Shaping a nanobody against a bacterial FeoA-like protein

The surface this nanobody covers combines a short helix, neighbouring strands and several loops, and offers both hydrophobic and charged side chains. It belongs to a bacterial ferrous iron transporter FeoA-like domain-containing protein. All structures and binding effects described here are computed, not measured.

Target sequence: MVPLEFLRAGEWAEVEQVVGDGDWVHRMAELGLRTGCKLQMLRPGSPCMLAVGATKLCLRCDDCGQVLVRPVSDRVRM

Starting nanobody: QVQLQESGGGLVQAGGSLRLSCAASERLSSIYIIGWYRQAPGKEREFVATIRRSGRILYADSVKGRFTISRDNAKNTVYLQMNSLKPEDTAVYYCAAFARRGGRWQPYWGQGTQVTVSS

This is the structural model for those sequences.
Amino acid sequence: MVPLEFLRAGEWAEVEQVVGDGDWVHRMAELGLRTGCKLQMLRPGSPCMLAVGATKLCLRCDDCGQVLVRPVSDRVRM
Amino acid sequence: QVQLQESGGGLVQAGGSLRLSCAASERLSSIYIIGWYRQAPGKEREFVATIRRSGRILYADSVKGRFTISRDNAKNTVYLQMNSLKPEDTAVYYCAAFARRGGRWQPYWGQGTQVTVSS
Repeated sequence: MVPLEFLRAGEWAEVEQVVGDGDWVHRMAELGLRTGCKLQMLRPGSPCMLAVGATKLCLRCDDCGQVLVRPVSDRVRM
Repeated sequence: QVQLQESGGGLVQAGGSLRLSCAASERLSSIYIIGWYRQAPGKEREFVATIRRSGRILYADSVKGRFTISRDNAKNTVYLQMNSLKPEDTAVYYCAAFARRGGRWQPYWGQGTQVTVSS
């Protein structure tokens, strides 16, 4: 698993863990970023843009916590 | 461009230790996340350890208690101390950073350094 910030544009991933301050973790969960969530990196950076289901999400880097994801392999994306 | 230069890889017997270094071309204070990945032949990339600018550290479960990440801001260098090495730690170890360059935040990768642990 890797930090969300390390995904390349177009890369798919699944959220494995959200770690951080309780309030920050709850905010991420309200945005749909919780264990088992599937997402696509649309635009890397800070802020980054993600696709989560039918919704686009804009996130900044935050020292309060970390979203850890498992990238989908190249064979799955083909 | 942020350039990352890994060093310190090599061959070591099981139970041994190695220290990897990653020299960054930028001040570490301008790098938000820096850390280590590894990739064994035929396997997916695996997160090893990261340190955030704030000092927050995260380890993969497979290396907790054996590996220690640290940094030296004066030298713009991040270290990975690897103790109690096992054959399954054999991989190419990559330094990676998430940093701001030209007004944009981006991930940057080193070229990798080979670590081989013999039984």

Residues are numbered sequentially along each chain, not by an antibody scheme. Each variant is built on the best design so far and compared with it. At first that is the starting nanobody, which cannot be placed reliably on the target.

What does L58N, in the binder's CDR2, do?

Result: Predicted binding stays about the same, and the change is not kept. N58 rests against target Q66 and hydrogen-bonds to it, but this brings no clear advantage.

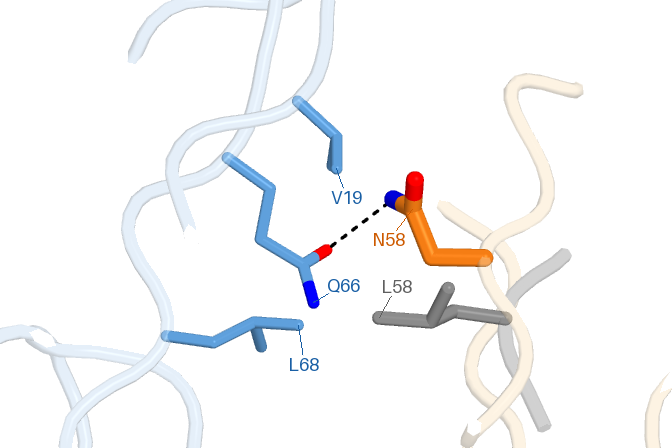
L58N with target V19, Q66 and L68, showing the old side chain in gray, the new one in orange and target residues in blue. Dashes in these pictures mark polar contacts in a single prediction; a bond that most other predictions lack is treated as absent in the text.

How does S54D, also in CDR2, fare?

Result: It is predicted to impair binding, so serine stays. Neither design has a dependable placement, leaving no contacts to explain why the acidic side chain does worse.

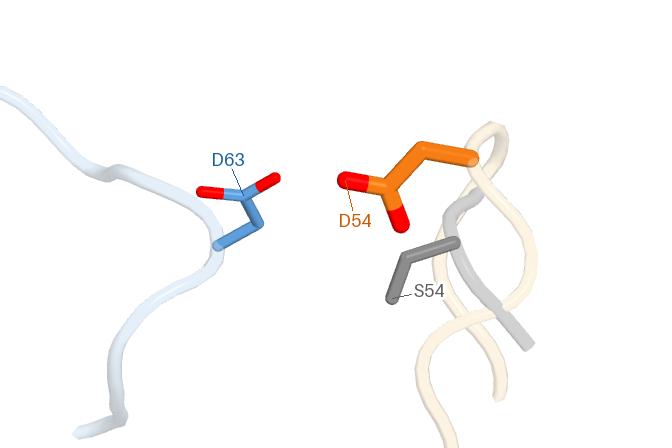
S54D beside target D63.

What follows from Y32N in CDR1?

Result: This change is predicted to impair binding and is dropped. A small amide replaces an aromatic ring, but with both placements uncertain, no particular contact can be blamed.

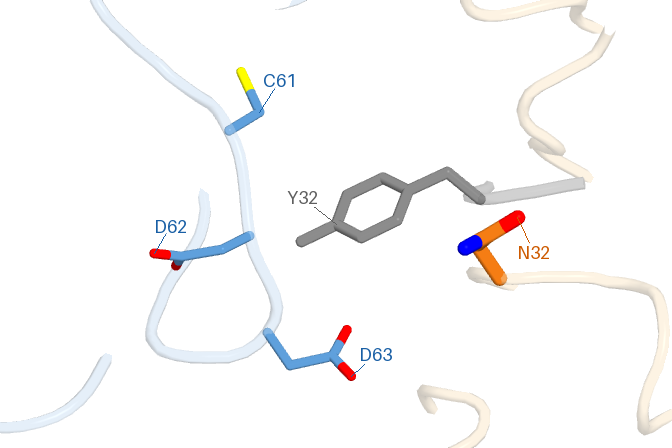
Y32N with target C61, D62 and D63.

Does A96I, at the base of CDR3, make a difference?

Result: Predicted binding is essentially unchanged, and alanine remains. The bulkier isoleucine only grazes target M1.

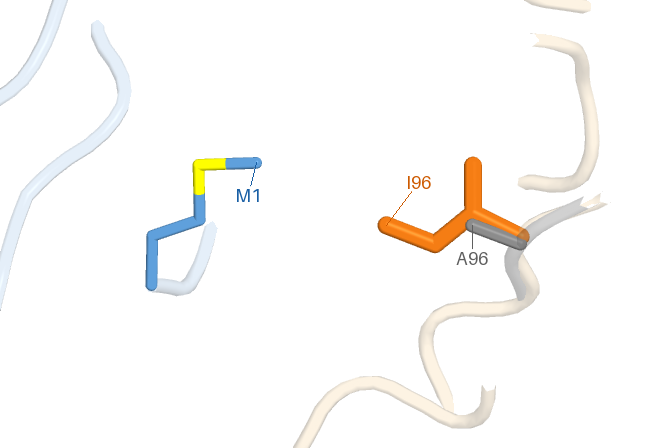
A96I near target M1, with the old binder laid onto the new pose.

What happens with S54W in CDR2?

Result: The variant is predicted to bind about as well as the start and is set aside. Even with the large indole ring, its position on the target remains unresolved.

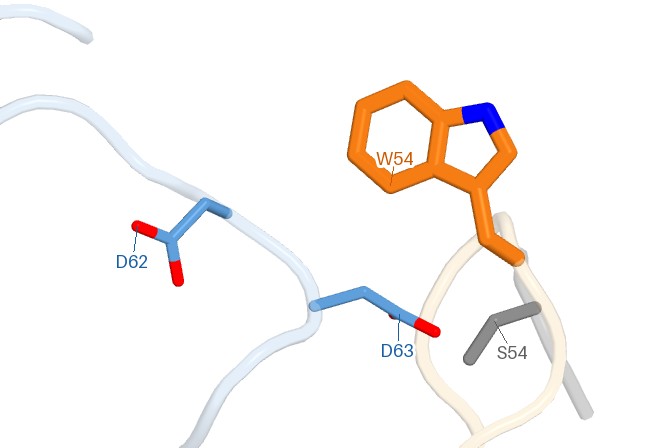
S54W with target D62 and D63.

How does L58V in CDR2 compare?

Result: Computed binding hardly moves, so leucine stays. The shorter valine makes no consistent contact with the target.

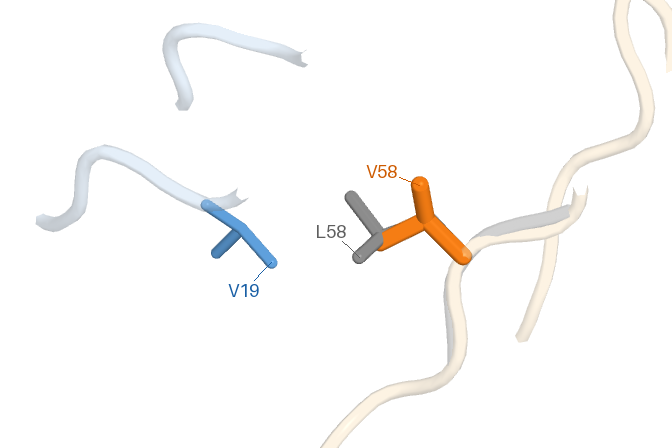
L58V near target V19, with the old binder laid onto the new pose.

What is the effect of R52S in CDR2?

Result: It is predicted to impair binding, and arginine is retained. Serine gives up both reach and positive charge, though neither design is placed well enough to show which matters.

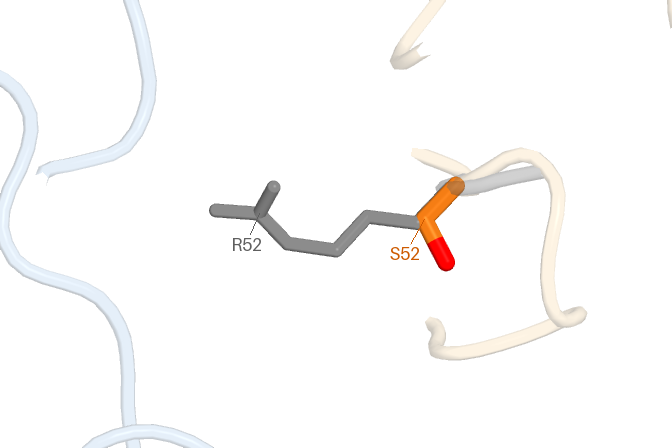
R52S, with the old binder laid onto the new pose and no target residue close enough to draw.

What does S54F in CDR2 do?

Result: It is predicted to improve binding, and this variant becomes the best design so far. The previously unsettled binder now has a defined position, with F54 lying against target D63 and hydrogen-bonding to it through the binder's backbone. That bond needs no ring, so phenylalanine may help by seating the loop. Tryptophan gives no such gain, which suggests that size or shape matters beyond aromatic character.

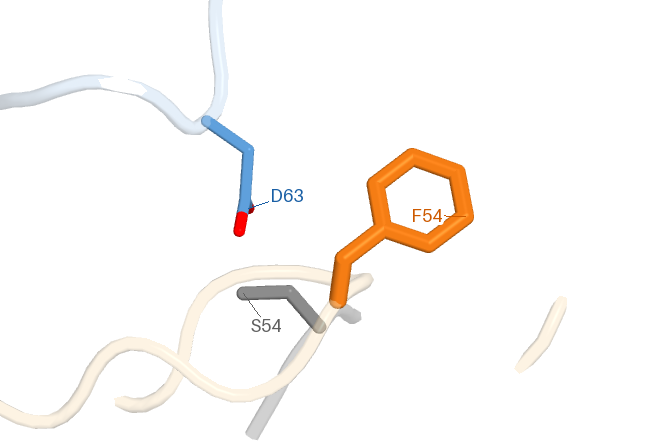
S54F beside target D63.

With F54 in place, how does F98Y in CDR3 fare?

Result: The change is predicted to impair binding and is not adopted. F98 nestles among target E5 and F6 in the helix and G45, S46 and C61 in the loops, whereas the tyrosine variant cannot be placed reliably. The added hydroxyl may be hard to accommodate as this design sits.

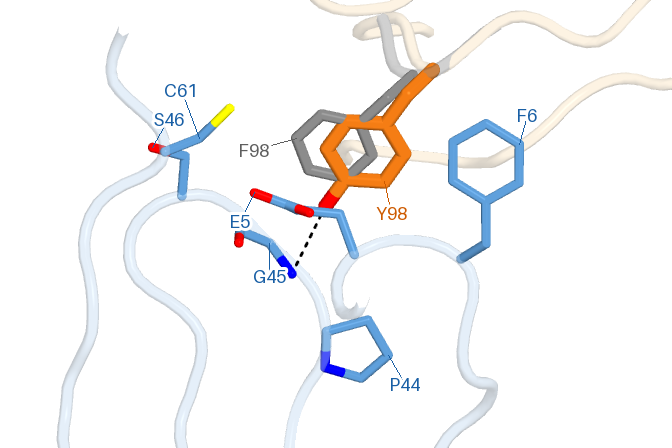
F98Y with target E5, F6, P44, G45, S46 and C61.

What about A97F, next door in CDR3?

Result: Predicted binding is much the same, so alanine stays. Both residues only brush target F6, and the extra bulk apparently finds little to engage.

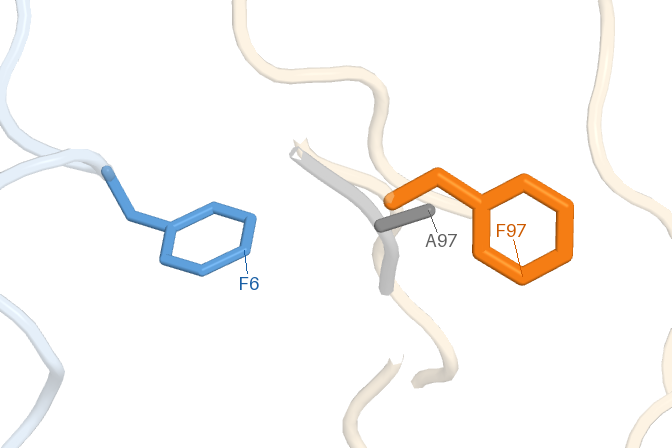
A97F near target F6.

What follows from L58Y in CDR2?

Result: This change is predicted to improve binding and joins F54 in the best design so far. Leucine contacts only target Q66. Tyrosine spreads across target V19, G65 and Q66 and hydrogen-bonds to the G65 backbone. Elsewhere, binder Y32 loses its packing against target D62 and its hydrogen bond to the D63 backbone. A broad ring with a polar tip seems to gain more than that shift costs.

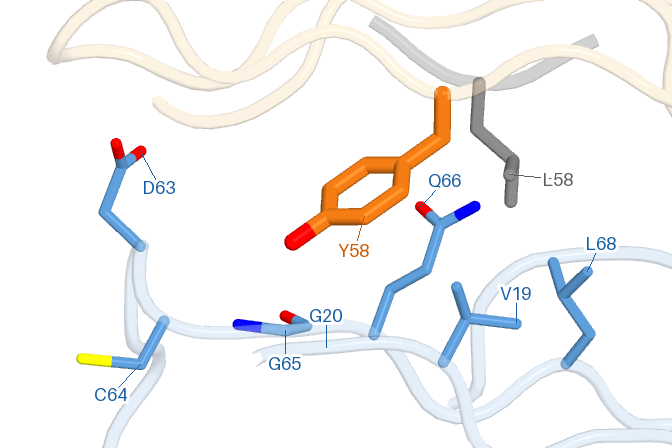
L58Y with target V19, G20, D63, C64, G65, Q66 and L68.

How does the design respond to Y32D in CDR1?

Result: The change is predicted to impair binding severely and is discarded. Y32 lies against target C61 and hydrogen-bonds to its backbone, while the aspartate variant has no trustworthy placement. Losing the ring probably hurts, and a negative charge near target D62 and D63 may add repulsion.

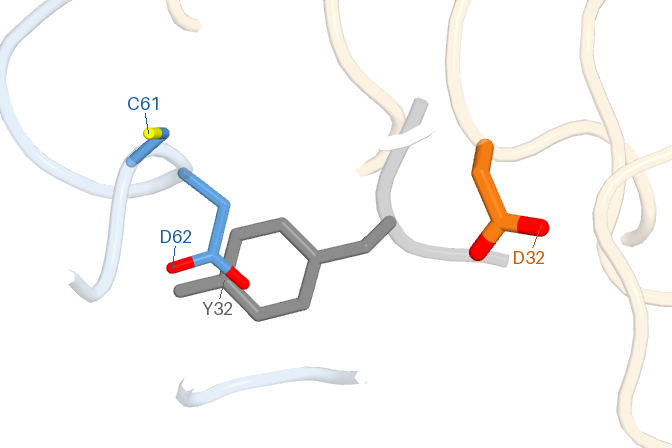
Y32D with target C61 and D62.

What does R52N in CDR2 do?

Result: It is predicted to impair binding greatly, so arginine stays. R52 forms a salt bridge with target E5, hydrogen-bonds to the D62 backbone and to Q66, and presses against D63 and Q66. With asparagine, the binder's position becomes uncertain. Like serine, it is probably too short to span these partners, and it has no charge to complement them.

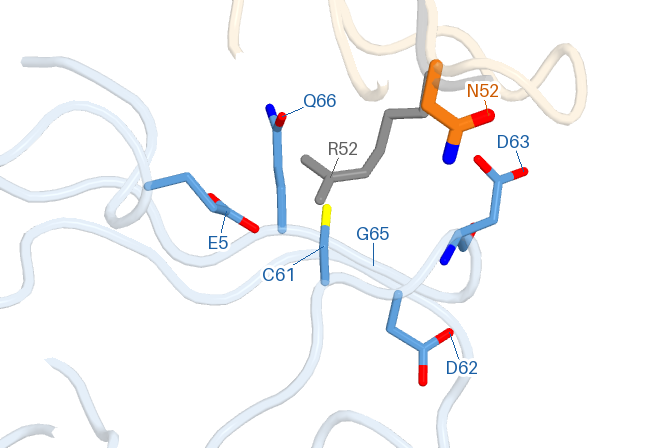
R52N laid onto the earlier design's pose, with target E5, C61, D62, D63, G65 and Q66.

How does Y58N in CDR2 compare?

Result: This change is predicted to impair binding and is not kept. N58 still touches target Q66 but loses tyrosine's contacts with V19 and G65, including the hydrogen bond. Binder R56 gains a hydrogen bond to the target C64 backbone, while the backbone of binder R53 loses its bond to target D63. A polar group alone apparently cannot replace the ring's reach.

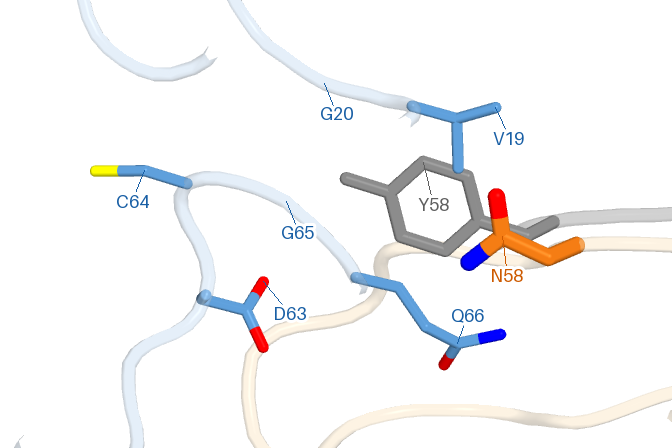
Y58N with target V19, G20, D63, C64, G65 and Q66.

What happens with Y32P in CDR1?

Result: Proline is predicted to impair binding sharply, and tyrosine remains. Y32's packing and hydrogen bond at target C61 give way to an unresolved placement. Proline may distort the loop, but since asparagine and aspartate also do worse, the missing tyrosine side chain is the likely common cause.

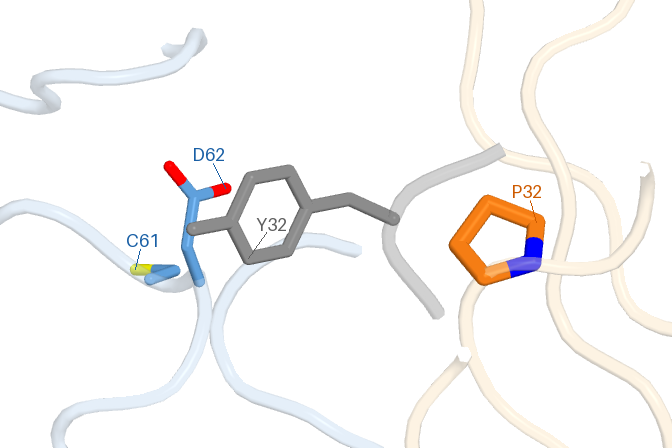
Y32P with target C61 and D62.

What is the effect of Y58G in CDR2?

Result: It is predicted to impair binding by a wide margin and is dropped. Glycine loses the contacts with target V19 and G65 and scarcely reaches Q66. Binder R56 gains contact with target G65 and a hydrogen bond to the C64 backbone, while binder R53 loses its backbone bond to target D63. These shifts seem unable to make up for the absent side chain.

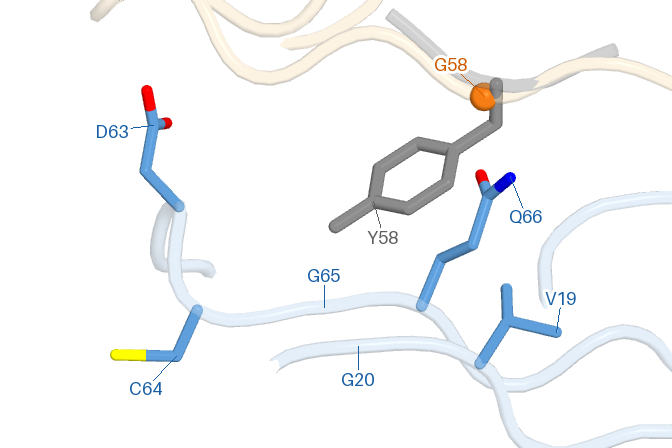
Y58G with target V19, G20, D63, C64, G65 and Q66.

With F54 and Y58 in place, how does F98Y in CDR3 fare?

Result: Here it is predicted to improve binding greatly, and it is kept. Y98 stays against target E5 and F6 but exchanges packing against G45, S46 and C61 for a hydrogen bond to the G45 backbone. Binder W105 also gains contact with target P44. The earlier, unfavorable F98Y variant differs only in having leucine at position 58. Y58 may therefore settle the binder so that the new hydroxyl can find a partner.

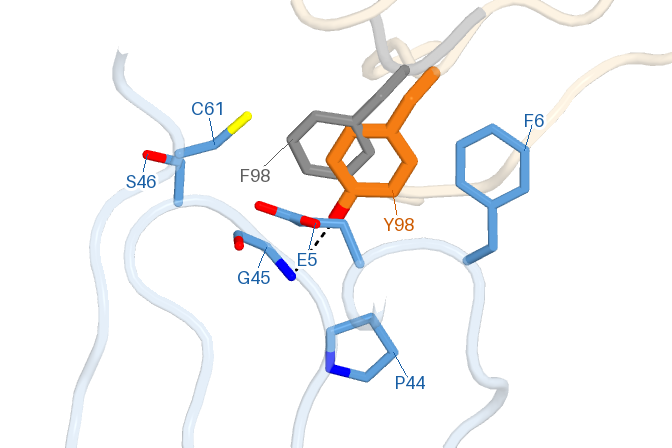
F98Y with target E5, F6, P44, G45, S46 and C61.

The best design overall carries S54F, L58Y and F98Y. It is predicted to bind far better than the start, and its interface is modelled with confidence.

Final nanobody: QVQLQESGGGLVQAGGSLRLSCAASERLSSIYIIGWYRQAPGKEREFVATIRRFGRIYYADSVKGRFTISRDNAKNTVYLQMNSLKPEDTAVYYCAAYARRGGRWQPYWGQGTQVTVSS

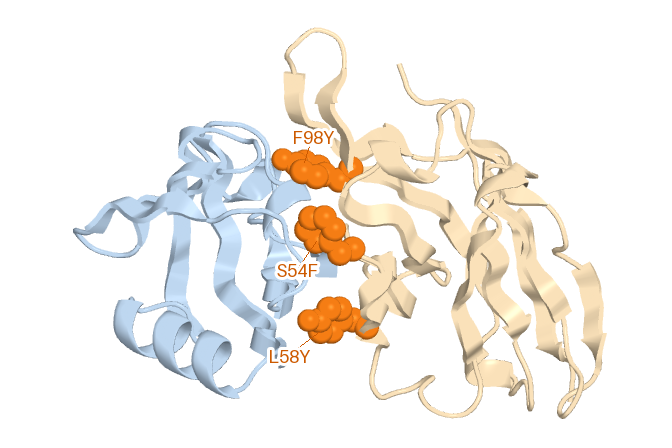
The whole final complex, with the target in pale blue, the binder in pale orange and the side chains changed by S54F, L58Y and F98Y as orange spheres.

The predictions favor a binder whose CDR2 grips the target's acidic loop around D63 and the adjoining strand. They call for a long, positive arginine at binder position 52 to reach target E5, phenylalanine at 54 against target D62 and D63, and tyrosine at 58 across target V19, G65 and Q66. The binder backbone from R53 to R56 hydrogen-bonds to target D63, and binder R56 forms a salt bridge with target D21. Tyrosine is also favored at binder position 32, against target S46 and C61, and at 98, between the target helix and G45.

Other modelled contacts support the interface, though no variant tests them. Binder I33, Y37, P107 and W109 surround target F6, binder W105 covers target P44 to S46, binder F47 meets target Q66 and L68, and binder E44 pairs with target R70.

The predictions argue against short, neutral residues at binder position 52, aspartate at 54, and trading Y32 or Y58 for small residues. Extra bulk at 96 or 97 shows no benefit. Y98 is favored alongside Y58 but not L58, so a change rejected in one design can deserve another try once the interface shifts.